Mutating a minibinder against the LexA repressor

LexA target sequence: MKTLGQRLKYLRKLKKYTQVTLGKAIGVTGVTVGYWEKDLNEPGGKALSKLARALNTTENYLLYGKNPGSVIPINNSNIRFIPLLTWEEAISFTKNGGYEMPNQEKVIPDFVSASPKAFCVRIDDDTMVNPYGEPSIPKGAIITIDPLDEPTNGKIVAAIISDNLSNPPRSIMMVKKLVIDGLNSYLMPLNPRYDKILITDSCEIIGTVRGVHFEL

Starting binder sequence: GLLVPLAGPGGWLTLPFVEEEVIREFPEEILEELKYAYEMVKERSGNEDVLRILSRNIRYVERIIAEKRAQ

Here is the predicted structure of the unmutated complex.
Amino acid sequence: MKTLGQRLKYLRKLKKYTQVTLGKAIGVTGVTVGYWEKDLNEPGGKALSKLARALNTTENYLLYGKNPGSVIPINNSNIRFIPLLTWEEAISFTKNGGYEMPNQEKVIPDFVSASPKAFCVRIDDDTMVNPYGEPSIPKGAIITIDPLDEPTNGKIVAAIISDNLSNPPRSIMMVKKLVIDGLNSYLMPLNPRYDKILITDSCEIIGTVRGVHFEL
Amino acid sequence: GLLVPLAGPGGWLTLPFVEEEVIREFPEEILEELKYAYEMVKERSGNEDVLRILSRNIRYVERIIAEKRAQ
């Protein structure tokens, strides 16, 4: 049977908090968070409320393990929202260094603790539909792209490919798996019907996909 | 990374990419969340793409749990 400390550690790691950064978010030290996670003491009522808000969970889940902690909706007025951009808006935002977020009526709640430069886009093709397993991103899904999340081998990344020889110059943004194979790097579709794309000087990897969102 | 469900207010289901180390440390917790999300999606929208994703992740995490119990 799992403990409060184990549930706390689980949610902290899902949100990619360290003990120190979670402590800072709720006004305690990282050492205090460490004691809670080891079941050496328990958070008081105020700390428990702050933990539930920071981790997007309920006090009931933390205390008793009732209901899944990351799936149950909670009342959390501190949830940050991430703008849903068109592909063209996302390209413009990225090329402007992320300083001018477009005005946007549609926003997605941030359950992944993405950076302030993160944005969402809707996948409009089937190149990331994997018939053999996971990960797979269906057409119509909304994804969060985080420019401050370091792209490494095997991650799903966003890239801009530019054709500066056209008039006017053209750029496209795409989302693919980053595959580094010796001296070469590739943008790999998850759908085997599509060929990989060699990464050349015309390609800039601009961030990592943090997650996929669906309306209930 | 493996998609693991996070749901919150506003009627959204978020499936973050989660490091395999976290999945192997907390497979029972993740499995419970995956199963809850599966039933929620089945009842609400019935979106077959999402149900397929959740099903595949459930089977993967169940395999991890079985491996740990055999050790």
């Amino acid at each position: 049977m799992k403990t409060l400390g184990q549930r706390l550690k689980y949610l902290r790691k899902l949100k990619k908090y360290t003990q120190v950064t979670l402590g800072k978010a709720i006004g305690v030290t990282g050492v205090t968070v460490g004691y809670w996670e080891k079941d050496l003491n328990e958070p008081g009522g105020k700390a428990l409320s702050k933990l539930a808000r920071a981790l997007n969970t309920t006090e009931n889940y933390l205390l008793y393990g009732k209901n899944p902690g990351s799936v149950i909706p909670i009342n959390n007025s501190n949830i940050r929202f991430i703008p849903l951009l068109t592909w063209e808006e996302a390209i413009s935002f990225t090329k402007n260094g992320g300083y001018e977020m477009p005005n946007q009526e549609k926003v997605i709640p941030d359950f992944v603790s993405a950076s302030p430069k993160a944005f969402c886009v809707r996948i409009d093709d089937d190149t990331m539909v994997n018939p053999y397993g996971e990960p797979s991103i269906p057409k119509g899904a909304i994804i969060t792209i985080d420019p401050l999340d370091e792209p490494t081998n095997g991650k799903i990344v966003a890239a801009i490919i530019s054709d500066n020889l056209s008039n006017p110059p053209r750029s496209i943004m795409m989302v693919k798996k980053l595959v580094i194979d010796g001296l070469n790097s590739y943008l790999m579709p998850l759908n085997p019907r599509y060929d990989k794309i060699l990464i050349t000087d015309s390609c800039e990897i601009i961030g990592t996909v943090r997650g996929v969102h669906f309306e209930l | 990374g493996l998609l693991v469900p996070l749901a919150g207010p506003g009627g959204w289901l978020t499936l973050p990419f989660v490091e395999e180390e976290v999945i192997r440390e907390f497979p029972e917790e993740i499995l419970e969340e995956l199963k809850y999300a599966y039933e929620m999606v089945k009842e609400r929208s019935g979106n077959e793409d999402v149900l397929r994703i959740l099903s595949r992740n459930i089977r993967y995490v169940e395999r991890i749990i079985a491996e740990k119990r055999a050790q």

Nothing here was measured in a lab: every structure and every outcome is a computer prediction.

1. The P16F+F17L+F26N variant's predicted grip is looser than that of its parent, the starting design. Binder Phe16 gains packing, but Leu17 loses Phe17's contacts with target Gly211 and Val212 and its backbone hydrogen bond to Arg210. Binder Asn26 leaves target Lys9 and Tyr10. Removing either aromatic ring could explain the drop.

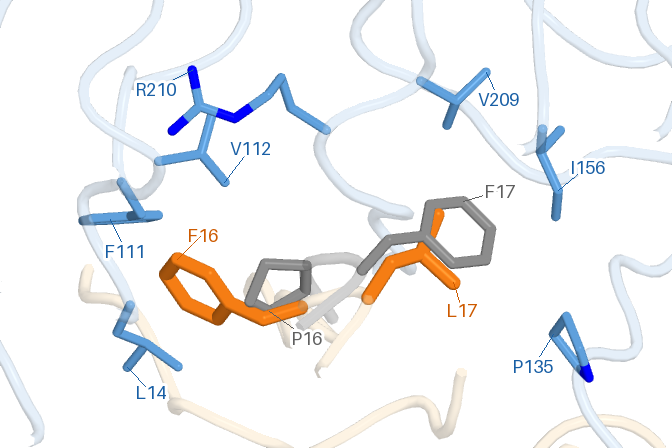
F17L and P16F, with old side chains gray, new ones orange and target residues, including Phe111, Pro135 and Ile156, blue. Each close-up shows one of several predicted models, with close polar atoms joined by dashes; a bond that most other predictions lack is treated as absent in the text.

2. What L3K+T14Y+R56T does, basically, is sharply reduce predicted binding. Binder Lys3 forms a salt bridge with target Glu134, but Thr56 gives up arginine's bridge to that residue and its hydrogen bonds to the neighboring loop backbone. Binder Tyr14 packs more widely yet loses the hydrogen bond to target His213. The new contacts apparently cannot replace the old polar ones.

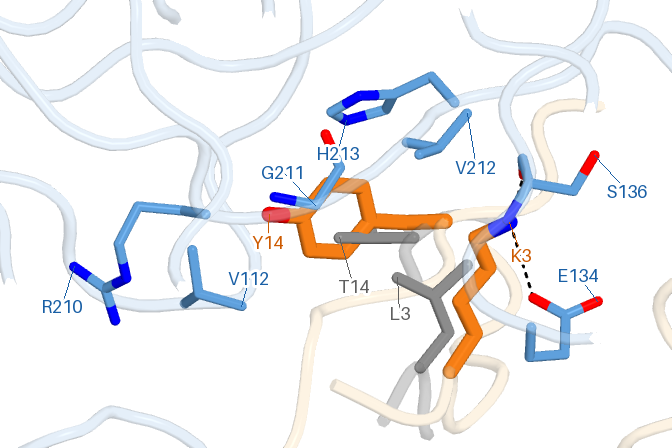
T14Y and L3K with target Glu134, Ser136, Gly211 and His213.

3. The E33D form of the binder is predicted to grip more tightly, and it becomes the parent. The shorter side chain actually loses hydrogen bonds to target Tyr10 and Ser70, while binder Phe26 and Glu29 pick up target Met1. The surroundings may settle better, but the contacts do not clearly explain the gain.

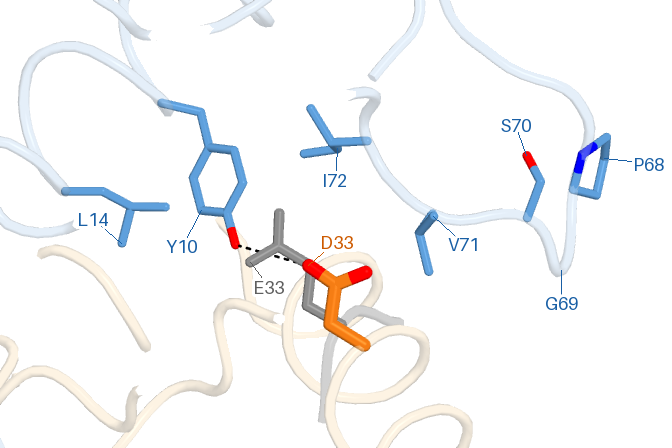
E33D with target Tyr10, Ser70 and Ile72.

4. For P9L+D33F+Y36V, the computed binding call is about unchanged, so the parent stays. Binder Phe33 reaches target Met1, Tyr10, Lys66 and Ile72, Leu9 trades target Phe111 for Phe81 and Pro109, and Val36 keeps target Val71. Binder Arg56 loses its salt bridge, so gains and losses may cancel.

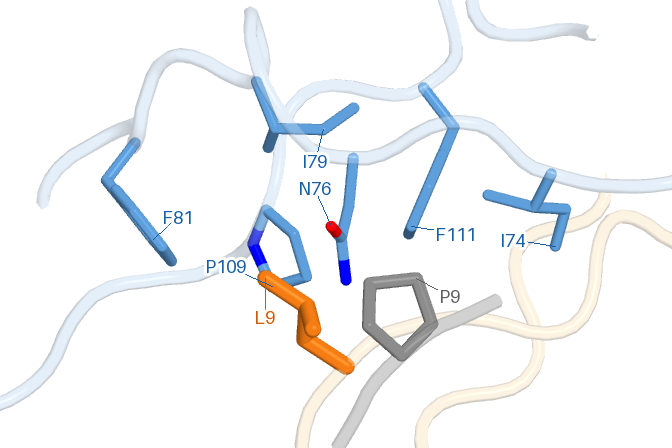
P9L with target Asn76, Phe81, Pro109 and Phe111.

5. Predicted affinity for G8D+R44F+D49E goes down. Binder Glu49 rests on target Pro138 as aspartate does, and Asp8 hardly reaches the target. Binder Phe44 only grazes target Leu216, where arginine packs properly. That makes position 44 a suspect, though this variant cannot separate the mutations.

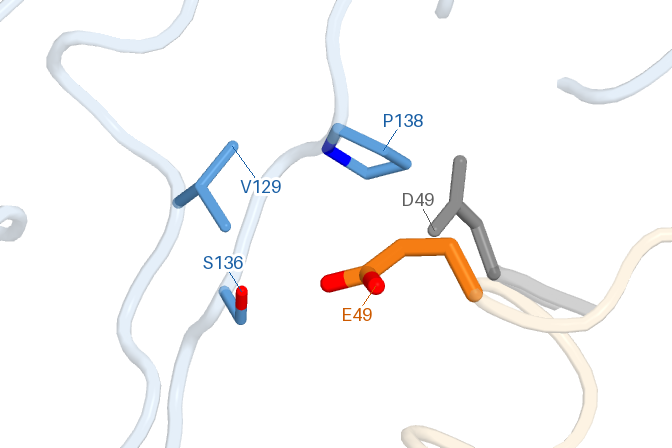
D49E with target Val129, Ser136 and Pro138.

6. The P9I+F17N+R44M variant's modelled grip is looser than the parent's. Binder Met44 retains target Leu216, while Ile9 moves off target Phe111. Binder Asn17 keeps the backbone bond to target Arg210 but loses all packing in the pocket around Pro135, Ile156 and Val209. A small polar amide probably suits those nonpolar surfaces poorly.

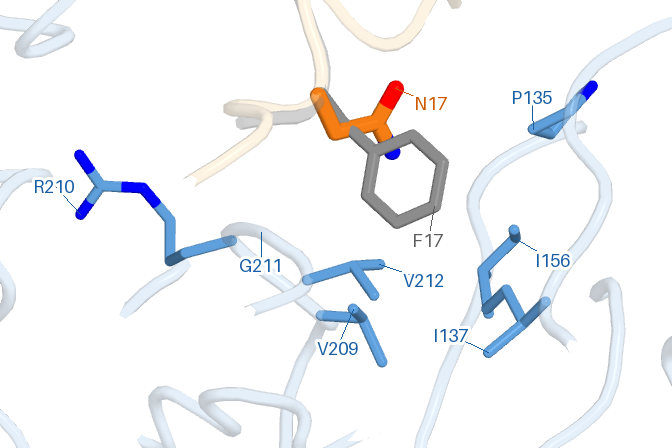
F17N with target Pro135, Ile156, Val209 and Arg210.

7. What L3F+P9I+F17L does is leave predicted binding about where it was, and the parent is kept. Binder Ile9 makes only glancing contacts. Binder Leu17 covers less of the pocket, but Phe3 takes over target Ile137, Gly211 and Val212. One ring may be compensating for the other.

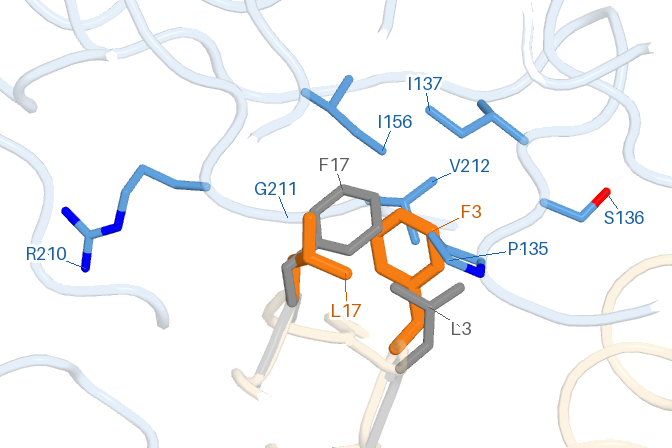
F17L and L3F with target Pro135, Ile137, Ile156 and Val212.

8. The R44F form is predicted to hold the target less tightly. Binder Phe44 barely reaches target Leu216, and binder Met40 loses that residue too, although Ser45 gains it. Arginine's flexible chain may fit here better than a rigid ring. Since Leu216 ends the target chain, positive charge might also help, though no salt bridge is seen.

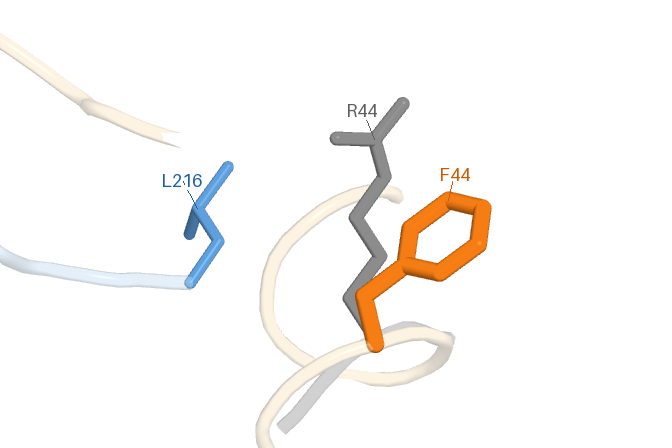
R44F with target Leu216.

9. For P9K+T14F, the computed call is much weaker binding. Binder Lys9 finds no stable partner, whereas proline lies against target Asn76 and Phe111. Binder Phe14 keeps target Phe111 but loses both packing and hydrogen bonding with His213. Together with variant 2, this suggests that position 14 suits a small hydroxyl side chain, though neither variant isolates it.

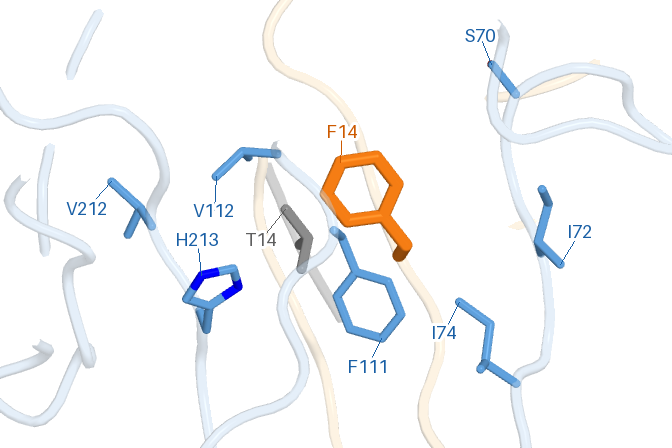
T14F with target Phe111, Val112 and His213.

10. Predicted affinity for L15S+V41L falls steeply. In the parent, binder Leu15 pairs its backbone with target Val212 and lays its side chain on Phe214, while binder Val41 only brushes target Leu216. The variant cannot be placed reliably on the target, so its contacts are unknown. Losing a hydrophobic anchor in the paired strand is a plausible cause.

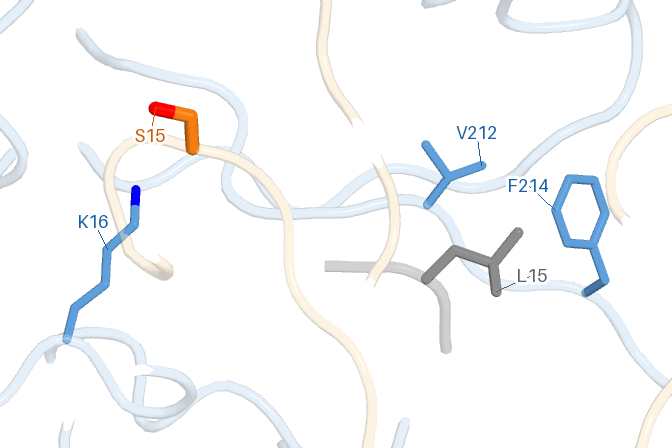
L15S laid onto the parent's pose, with target Lys16, Val212 and Phe214.

11. The L6Q+L13F variant's expected grip is looser than the parent's. Binder Phe13 preserves the backbone bond to target Phe214 and adds packing there, but Gln6 loses leucine's close fit against target Phe111. Polarity at position 6 may be the problem, although the bulkier Phe13 cannot be cleared.

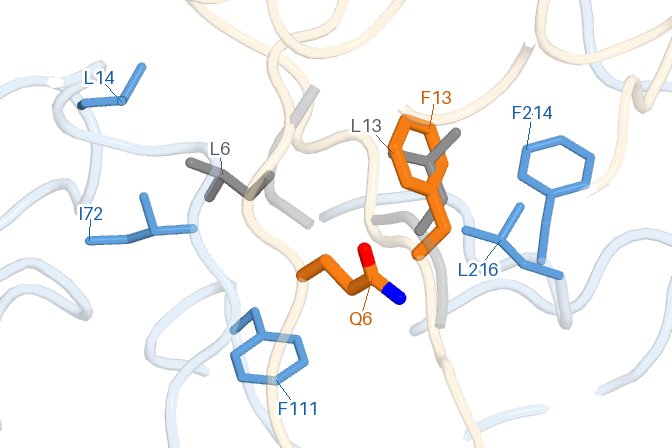
L13F and L6Q with target Phe111, Phe214 and Leu216.

12. What P9V+P16V does is boost predicted binding, and both mutations join E33D in the parent. Binder Val9 keeps target Phe111 and swaps Asn76 for Pro73, while binder Val16 touches the target only lightly. Binder Leu6 gains target Leu14 and Lys15, and binder Leu2 gains target Glu134, even as Phe17 of the binder loses its bond to target Arg210. Both mutations lie in strands, which generally favor valine over proline, so the benefit may come from backbone geometry.

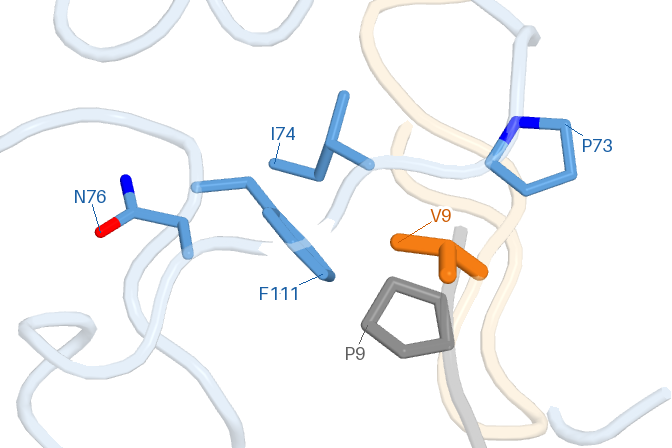
P9V with target Pro73, Asn76 and Phe111.

13. The G1S+L6I+G8A form grips more tightly in the prediction and becomes the parent. Binder Ile6 holds target Leu14 and Phe111 but releases Lys15 and Val112, while binder Ser1 and Ala8 remain peripheral. Farther away, binder Phe26 and Glu29 gain target Met1, and binder Glu32 bonds to the backbone of target Gly69. The local contacts explain little; replacing flexible glycines might steady the fold.

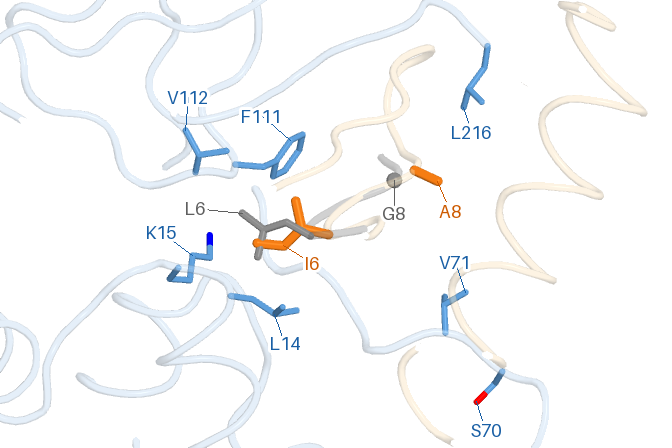
L6I and G8A with target Leu14, Phe111 and Leu216.

14. For A7L+F17D+M40E, the call is a large loss of predicted binding. Binder Asp17 keeps a backbone hydrogen bond to target Lys16 but abandons the hydrophobic pocket. Binder Glu40 loses target Leu216, and binder Leu7 shifts there from target Phe111. Putting acids against nonpolar patches is probably costly.

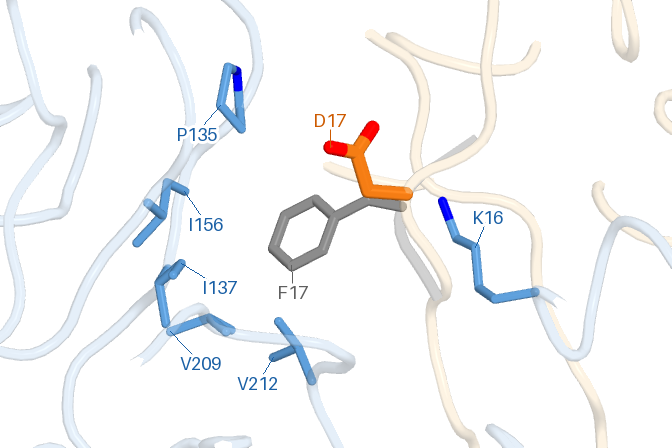
F17D with target Lys16, Pro135, Ile156 and Val209.

15. Predicted affinity for F26A+V41L+R44L goes far down. Binder Ala26 keeps target Met1 but no longer reaches Lys9 or Tyr10. Binder Leu44 still contacts target Leu216, and binder Leu41 only skims it. The missing ring is the most visible loss, echoing variant 1, but either leucine could contribute.

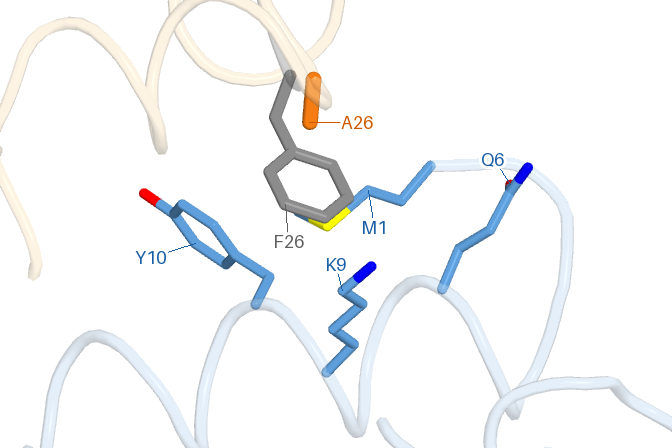
F26A with target Met1, Lys9 and Tyr10.

The best design is variant 13, carrying G1S+L6I+G8A+P9V+P16V+E33D. It is predicted to bind far better than the start, with a confidently modelled interface.

Final sequence: SLLVPIAAVGGWLTLVFVEEEVIREFPEEILEDLKYAYEMVKERSGNEDVLRILSRNIRYVERIIAEKRAQ

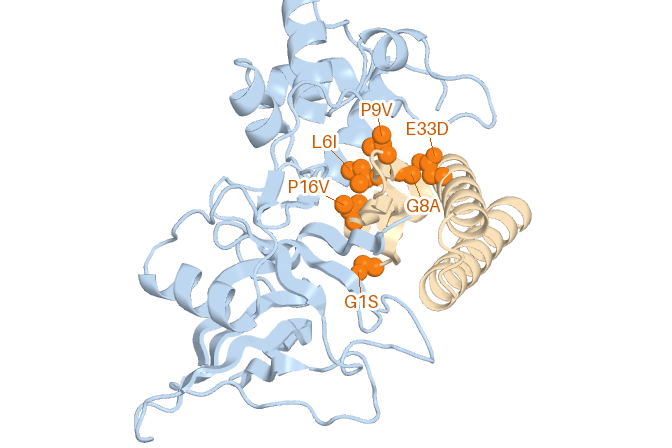
The final complex, with the target pale blue, the binder pale orange and side chains that differ from the start as orange spheres.

So what does LexA want? The predictions favor a binder strand paired with the backbone of target Val212, Phe214 and Leu216. Along that strand, binder Trp12, Leu13 and Leu15 supply hydrophobic packing, and the small Thr14 hydrogen bonds to target His213. Binder Phe17 fills the pocket formed by target Pro135, Ile156, Val209 and Val212; leucine there breaks even only in a variant that also has a ring at position 3.

Around this core, the predictions favor nonpolar binder residues at 6 and 9 against target Phe111, an aromatic at 26 against target Lys9 and Tyr10, and aspartate over glutamate at 33. They also favor keeping binder Arg44 beside target Leu216 and binder Arg56 at the target's Glu134 loop. Valines in place of the strand prolines at 9 and 16 help as a pair.

The changes to avoid, mostly inferred from combined mutations, are polar residues at binder positions 6, 15, 17 and 40, aromatics at 14 or 44, and small side chains at 26 or 56. Extra contacts elsewhere seldom restore predicted binding once those anchors are disturbed.